# Fitting an antibody Fv to a YrzI family small protein

The surface covered by this antibody Fv is a mostly helical face of its target, a YrzI family small protein. Acidic side chains lie among polar amides there, next to a hydrophobic patch of methionine and phenylalanine. Every structure and outcome described here is computed, and none is measured.

Target sequence: MNAHTFFMTVRELRICQKNYFRNRDQESLKQSKHFEEMIDMEIKRVENEFRKRGLDLYSYKYKK

Starting Fv: VH: QVQLQQSGPELVRPGVSVKISCKGSGYTFTGFNMHWVKQSHAESLEWIGVIKPSNGKANYNQKFKDKATMTVDISSSTAYLELARLTSEDSAIYYCARSLGNRPSMSYWGQGTLVTVSS VL: DIVMTQTPKFLLVSAGDKVTITCKASQSIDDELTWYQQKPGQSPKLLIYYTMFRLAGVPDRFTGSGYGTDFTFTISTVQAEDLAVYFCQQGKNLPLTFGGGTKVEIK

Predicted complex (target, then binder):
Amino acid sequence: MNAHTFFMTVRELRICQKNYFRNRDQESLKQSKHFEEMIDMEIKRVENEFRKRGLDLYSYKYKK
Amino acid sequence: QVQLQQSGPELVRPGVSVKISCKGSGYTFTGFNMHWVKQSHAESLEWIGVIKPSNGKANYNQKFKDKATMTVDISSSTAYLELARLTSEDSAIYYCARSLGNRPSMSYWGQGTLVTVSS
Amino acid sequence: DIVMTQTPKFLLVSAGDKVTITCKASQSIDDELTWYQQKPGQSPKLLIYYTMFRLAGVPDRFTGSGYGTDFTFTISTVQAEDLAVYFCQQGKNLPLTFGGGTKVEIK
Repeated sequence: MNAHTFFMTVRELRICQKNYFRNRDQESLKQSKHFEEMIDMEIKRVENEFRKRGLDLYSYKYKK
Repeated sequence: QVQLQQSGPELVRPGVSVKISCKGSGYTFTGFNMHWVKQSHAESLEWIGVIKPSNGKANYNQKFKDKATMTVDISSSTAYLELARLTSEDSAIYYCARSLGNRPSMSYWGQGTLVTVSS
Repeated sequence: DIVMTQTPKFLLVSAGDKVTITCKASQSIDDELTWYQQKPGQSPKLLIYYTMFRLAGVPDRFTGSGYGTDFTFTISTVQAEDLAVYFCQQGKNLPLTFGGGTKVEIK
């Protein structure tokens, strides 16, 4: 998942969560859970990539 | 379980008006926009308009502005589409559809109401 | 009005084939594109919104991509139950407008 797609996924999660708190509708809840799973899978994928490369997640730095 | 239950089929003569109902259940009726869509045949969907149930404000497709009137009754959680002065060109299936959250996408659709105008 | 030109109008495919449907907008709609599926005798069903987001419960063989004016909908491995008419819809400007539909049939 590229950075733009990750941002859009997180943005949609927040919109679904806010809609759920406003309306308590099952559609927003289900969609929120769907995006939570996508984000959790992406976090796991990135953590596995760091492990494969021998990188510590907390010591990761950008080249600036 | 979100459901949109529409009134039954209408067979009418030209010049008559009809009023289609769409009862929403399983959600907070005033929290979502209601759309109306015309299907003249299997490959023709046309957006009629959208109504906001909380205040009754509507936006119409200009094509339908003199044909269609959308209203809501919050107390019965029911949206209405009235079609005026029917002609054979108005023969179609008419759907109500609830918005996906506050997006201009329609995630729940009624079963459709067939309107047949015959001479 | 934003005109949505959907191609092809008809596909006859075998189960397991890849299906690709294109939708072109007459002006930019950014990412405000929705894909619907309508099976015979049924109401339309929302599959994908904002170009690429599947509604919860939609199988991952359905994908969408694009930006601006050119959009693509794909069924990676078509199944018999995917027999339907598919519609794109733009949500950028009122009136909301639909593509002309693509009928997908399975041999």

Numbering runs sequentially along each chain rather than following an antibody scheme. Binder residues are labelled VH or VL, and unlabelled residues belong to the target. Each mutant is made from, and compared with, the parent, meaning the best design so far.

## CDR-L2 and the adjoining framework

VL Y49H/A56E alters a framework tyrosine that packs and hydrogen-bonds with Gln31, and an alanine that rests against Lys30, Gln31 and His34 while its backbone bonds to Gln31. The mutant comes out behind in the prediction. It cannot be placed reliably on the target, and the effects of the two replacements cannot be separated.

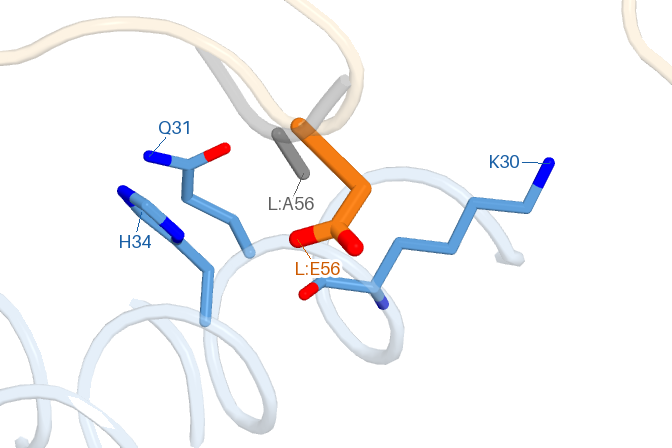
VL A56E is overlaid on the parent's pose near Lys30, Gln31 and His34, with the old side chain gray, the new one orange and target residues blue. Dashes in these pictures mark polar contacts in a single prediction; a bond that most other predictions lack is treated as absent in the text.

VL Y50N exchanges a ring lying against Glu12 for a small amide. The prediction is essentially unchanged, and the parent stays. The asparagine makes no lasting contact, VL Tyr49 trades its Gln31 hydrogen bond for packing against Glu12, and VL Phe53 leaves Thr9. The neighboring tyrosine may compensate for the missing ring.

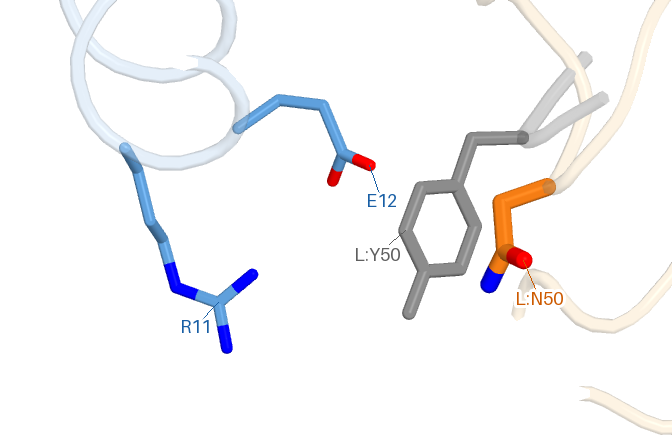
VL Y50N is shown with Arg11 and Glu12.

## The VH loops and nearby aromatic residues

VH R98W puts tryptophan in place of a CDR-H3 arginine that forms a salt bridge with Glu27. The calculation disfavors it. No dependable binding geometry emerges, plausibly because a bulky, neutral indole cannot supply the charge that pairs with the carboxylate.

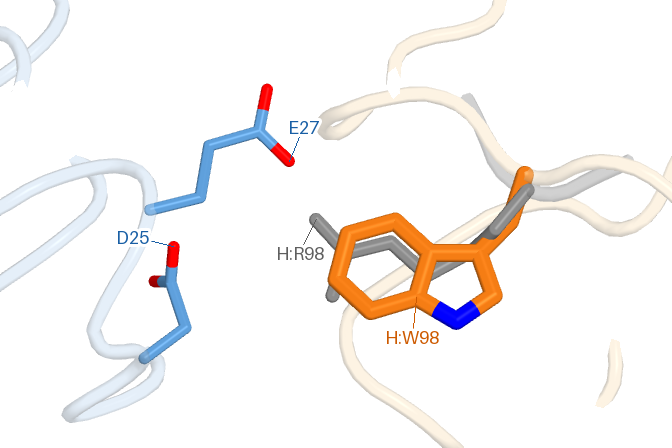
VH R98W is shown with Asp25 and Glu27.

VH G31T/G101M adds side chains to two glycines, the first grazing Asn23 and the second Asn19 and Glu27. This mutant comes out ahead and becomes the parent. VH Thr31 still only brushes Asn23, whereas VH Met101 settles against Cys16 and Asn19. VL Tyr49 loses its Gln31 hydrogen bond and takes over Glu12 packing from VL Tyr50. Surface buried by the methionine is a plausible explanation, although neither replacement is tested alone.

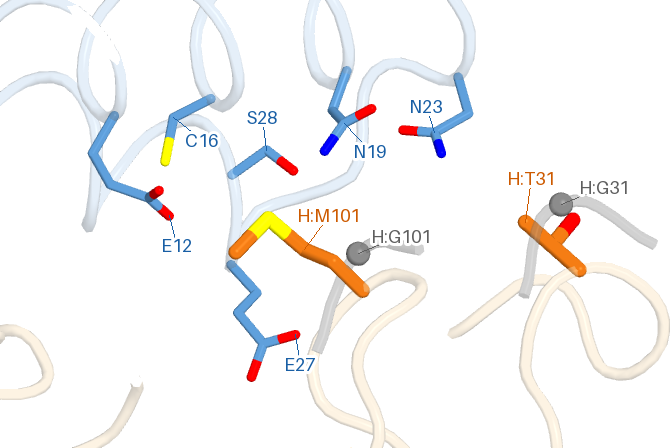
VH G31T/G101M is shown with nearby residues including Cys16, Asn19 and Asn23.

VH F32Y/VL F53Y adds a hydroxyl to each of two rings. The VH ring meets Asp25, and the VL ring sits among Met8, Thr9, Glu12 and Phe35. The pair falls far behind in the prediction and yields no trustworthy complex. Either hydroxyl might crowd its site or be buried without a partner.

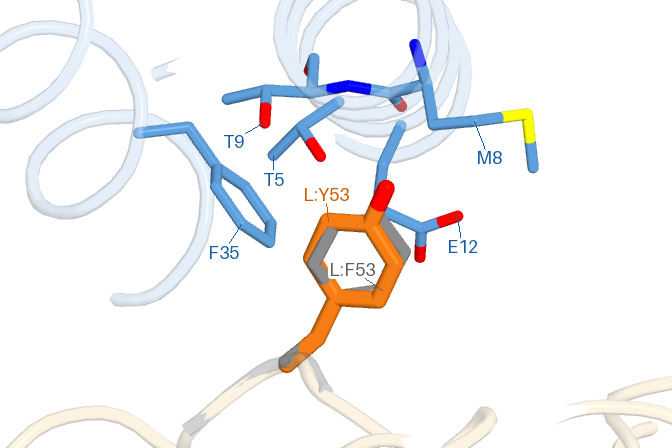
VL F53Y is overlaid on the parent's pose near Met8, Thr9, Glu12 and Phe35.

VH S107R replaces a serine hydrogen-bonded to Glu27 with a long, positive side chain. It is disfavored by the calculation. The arginine does pack and form a salt bridge with Glu27, and VH Tyr108 gains a hydrogen bond there. However, VH Leu100 loses its packing with Glu27, as does VL Ala56 with Gln31. The added ion pair apparently does not repay the disturbance.

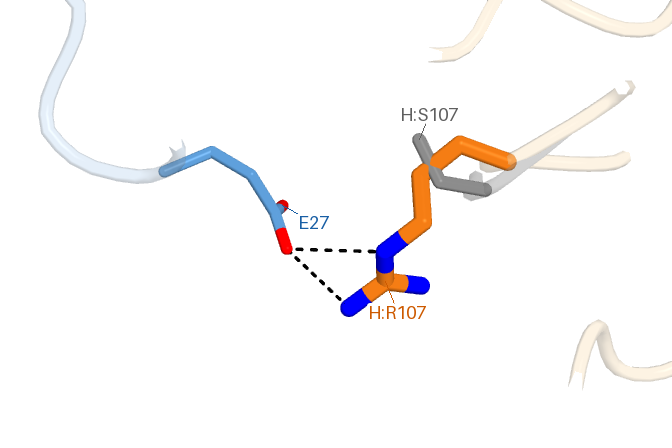
VH S107R is shown beside Glu27.

VH L100F turns a leucine resting against Glu27 into an aromatic residue. The calculation favors this mutant, which becomes the parent. The ring reaches Gln31 as well as Glu27, and VH Thr31 now sits against Asn23. A broader hydrophobic face probably covers this stretch of helix more fully.

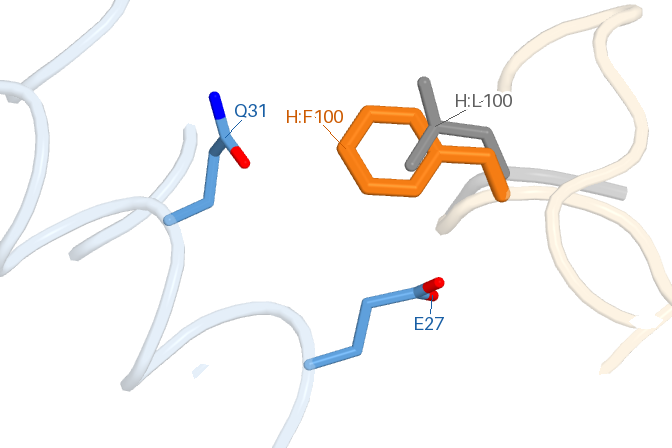
VH L100F is shown with Glu27 and Gln31.

## Around Glu12 and Met8

VL Y49H, now on its own, changes a tyrosine that in this parent packs and hydrogen-bonds with Glu12. The mutant comes out far behind. Its placement is uncertain, but histidine may be too short to reproduce the tyrosine's interactions.

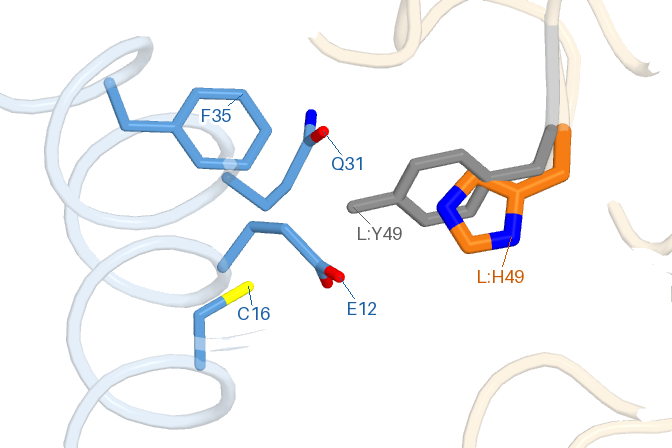
VL Y49H is overlaid on the parent's pose near Glu12, Cys16, Gln31 and Phe35.

VH R103Y substitutes tyrosine for the arginine that forms a salt bridge with Glu12. The prediction puts it behind the parent. Tyrosine still hydrogen-bonds to Glu12, which suggests that the positive charge contributes something a neutral donor cannot.

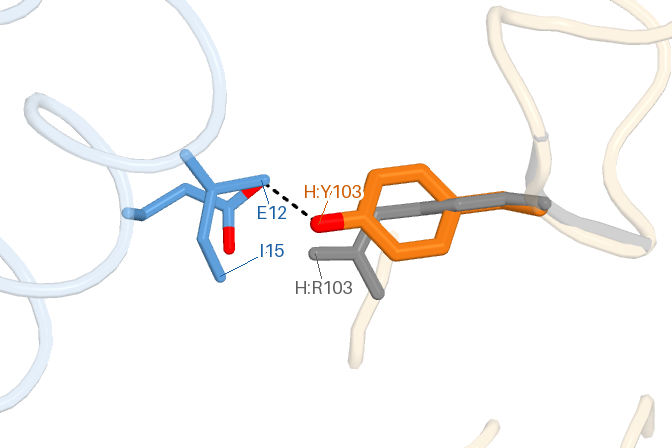
VH R103Y is shown with Glu12 and Ile15.

VL D31G removes a CDR-L1 aspartate that only skims Met8. The mutant finishes about level with the parent and is not kept. Glycine has no persistent target contact, and VL Phe53 loses Thr9. The aspartate seems to contribute little.

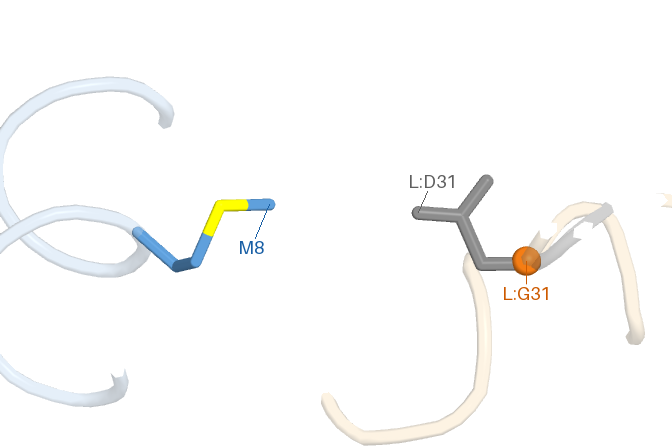
VL D31G is shown near Met8.

## CDR-H3 and its neighbors

VH R98K exchanges the arginine paired with Glu27 for lysine. It comes out ahead in the prediction and is carried forward. The salt bridge persists, so the contacts do not explain the gain. Together with the tryptophan result, this suggests a site that needs positive charge and may accommodate the slimmer cation more easily.

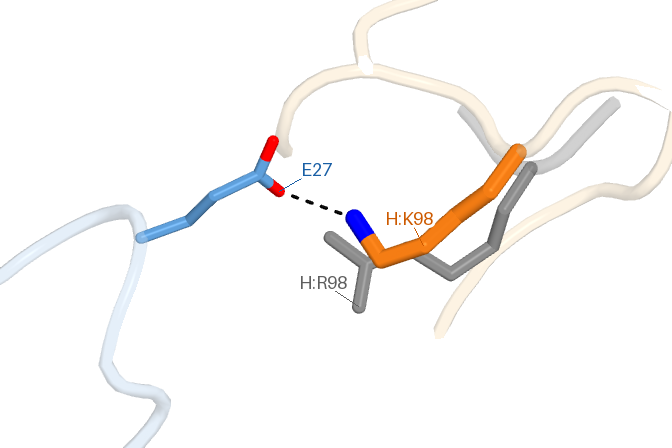
VH R98K is shown beside Glu27.

VH F100S/VL F53K introduces polar residues where one ring covers Glu27 and Gln31 and the other meets Met8, Thr9, Glu12 and Phe35. The calculation strongly disfavors the pair. No convincing arrangement is found, probably because aromatic packing is lost, though each replacement's share is unknown.

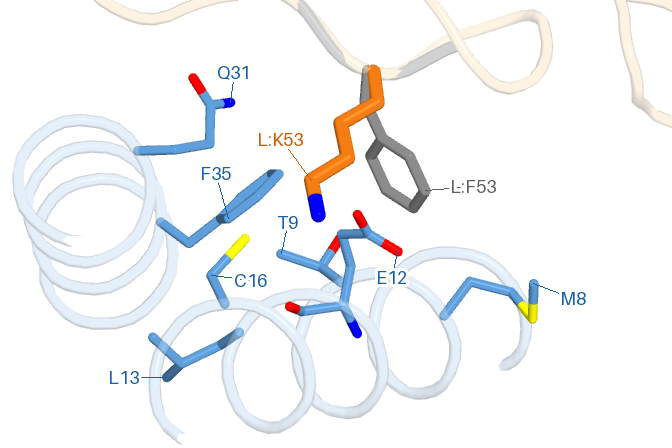
VL F53K is overlaid on the parent's pose among residues including Met8, Thr9, Glu12 and Phe35.

VH T31V swaps a hydroxyl for a methyl group on the residue lying against Asn23. The prediction hardly moves, so threonine stays. Valine keeps the contact, and VH Met101 additionally reaches Ser28. The hydroxyl thus appears dispensable.

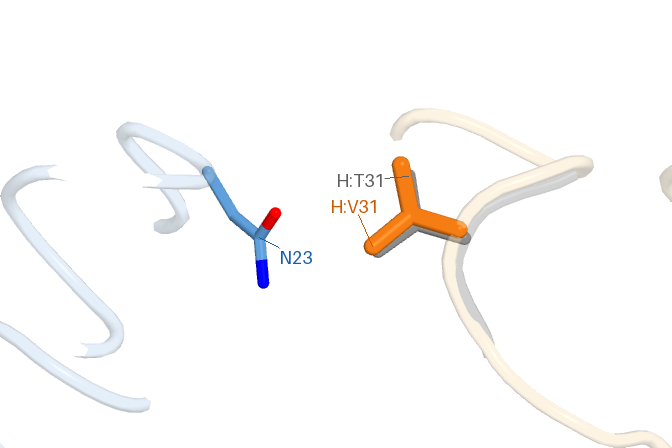
VH T31V is shown beside Asn23.

VH T31N/R103Y changes both the threonine against Asn23 and the arginine paired with Glu12. This mutant comes out behind. Asparagine preserves the Asn23 packing, tyrosine hydrogen-bonds to Glu12, and VL Phe53 leaves Thr9. Since VH R103Y alone is disfavored in an earlier parent, the missing salt bridge could account for the result.

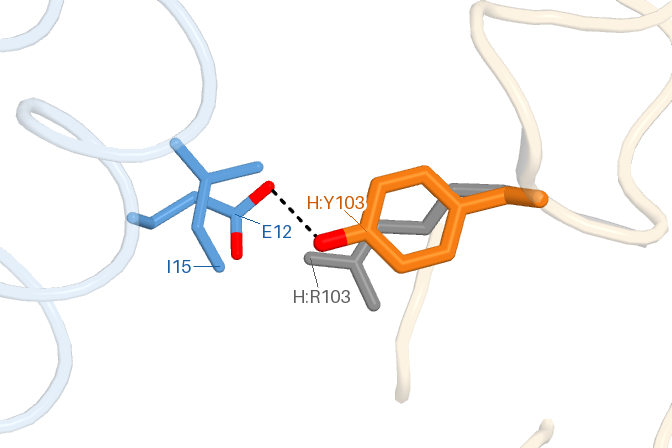
VH R103Y in the double mutant is shown with Glu12 and Ile15.

VH S99A trims a serine that makes only glancing contact with Glu27. The calculation shows no real preference, and the parent is retained. Alanine is just as peripheral, so the hydroxyl probably does little at the interface.

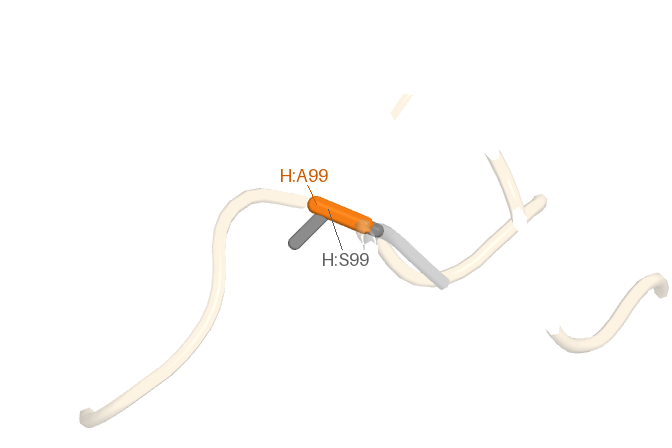
VH S99A is shown with no target residue close enough to draw.

## The VL flank and the middle of CDR-H3

VL Y49E places glutamate where tyrosine packs and hydrogen-bonds with Glu12. The prediction leaves it far behind, with no well-defined complex. Repulsion between carboxylates may contribute, but histidine also fares badly here, pointing to loss of the tyrosine as the common cause.

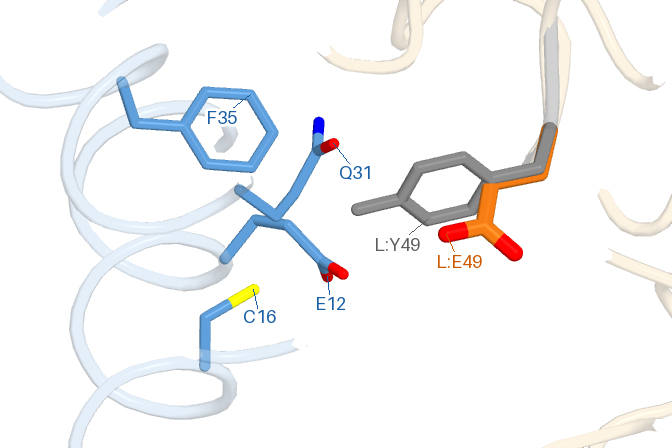
VL Y49E is overlaid on the parent's pose near Glu12, Cys16, Gln31 and Phe35.

VL D31L puts leucine in place of the aspartate at the edge of Met8. The mutant is favored and becomes the parent. Leucine itself scarcely meets Met8, while VH Met101 gains Ser28 and VL Phe53 loses Thr9. These contacts offer no clear explanation. Because glycine makes little difference here, added hydrophobic bulk is a likelier cause than charge removal alone.

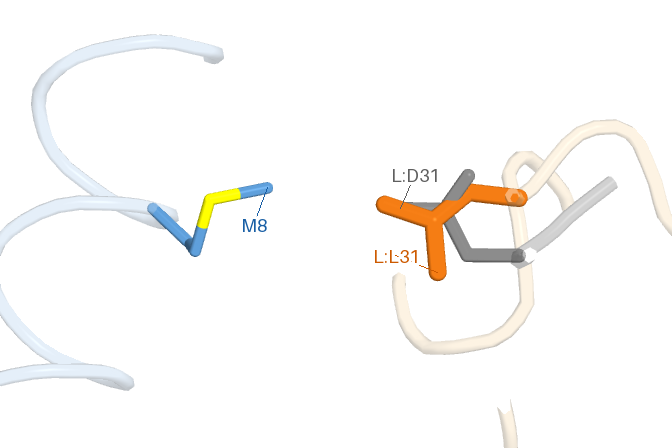
VL D31L is shown near Met8.

VH F100T exchanges the ring spanning Glu27 and Gln31 for a small, branched side chain. It comes out behind in the prediction. Threonine merely grazes Glu27, and VH Met101 loses Cys16 and Ser28. VH Asn102 gains a hydrogen bond to Glu12 and packing with Ile15, but VH Arg103 approaches the similarly charged Arg11. The phenylalanine may therefore help position the whole loop.

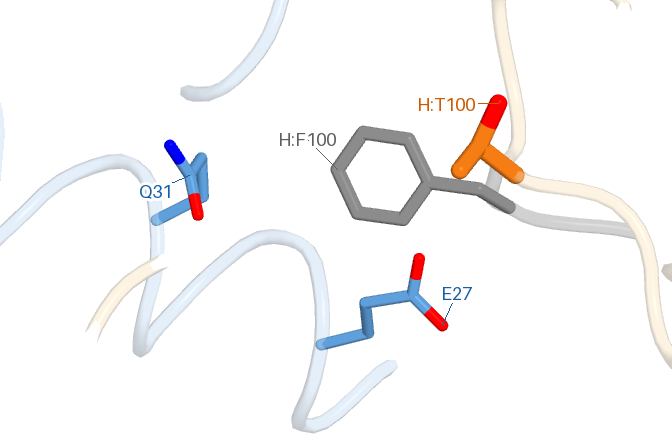
VH F100T is shown with Glu27 and Gln31.

## The interface as a whole

The best design carries VH G31T/R98K/L100F/G101M and VL D31L. It comes out far ahead of the starting Fv, and its interface is predicted with moderate confidence.

Final Fv: VH: QVQLQQSGPELVRPGVSVKISCKGSGYTFTTFNMHWVKQSHAESLEWIGVIKPSNGKANYNQKFKDKATMTVDISSSTAYLELARLTSEDSAIYYCAKSFMNRPSMSYWGQGTLVTVSS VL: DIVMTQTPKFLLVSAGDKVTITCKASQSIDLELTWYQQKPGQSPKLLIYYTMFRLAGVPDRFTGSGYGTDFTFTISTVQAEDLAVYFCQQGKNLPLTFGGGTKVEIK

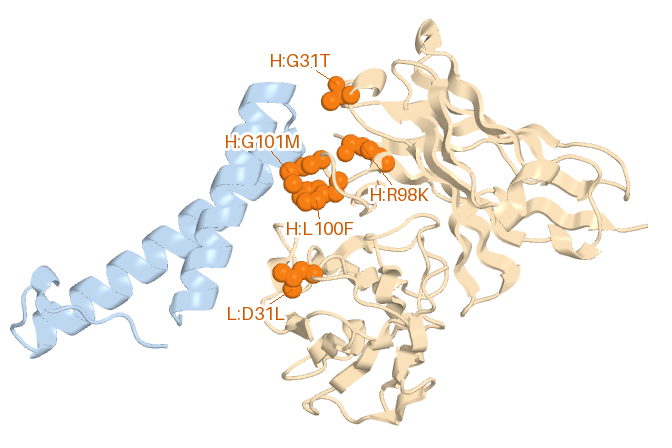
The final complex is shown with the target pale blue, the binder pale orange and side chains that differ from the start as orange spheres.

The predictions favor a positive partner for each of two target glutamates: lysine at VH 98 for Glu27 and arginine at VH 103 for Glu12. Neutral hydrogen bonds from VH Ser107 to Glu27 and from VL Tyr49 to Glu12 accompany these pairs.

Around them, the favored packing comes from phenylalanine at VH 100 over Glu27 and Gln31, and at VL 53 against Met8, Glu12 and Phe35. The best model also has VH Met101 against Cys16, Asn19 and Ser28, VH Phe32 against Asp25, VH Tyr108 against Glu27, and backbone hydrogen bonds from VL Arg54 and VL Ala56 to Gln31. At the rim, leucine is preferred at VL 31, while threonine and valine serve about equally at VH 31.

The calculations argue against neutral aromatics in place of either cation, an extra arginine at VH 107, histidine or glutamate at VL 49, and a small polar residue at VH 100. More polar residues at VL 53 and VH 32, and glutamate at VL 56, also look unfavorable, although that evidence comes only from double mutants.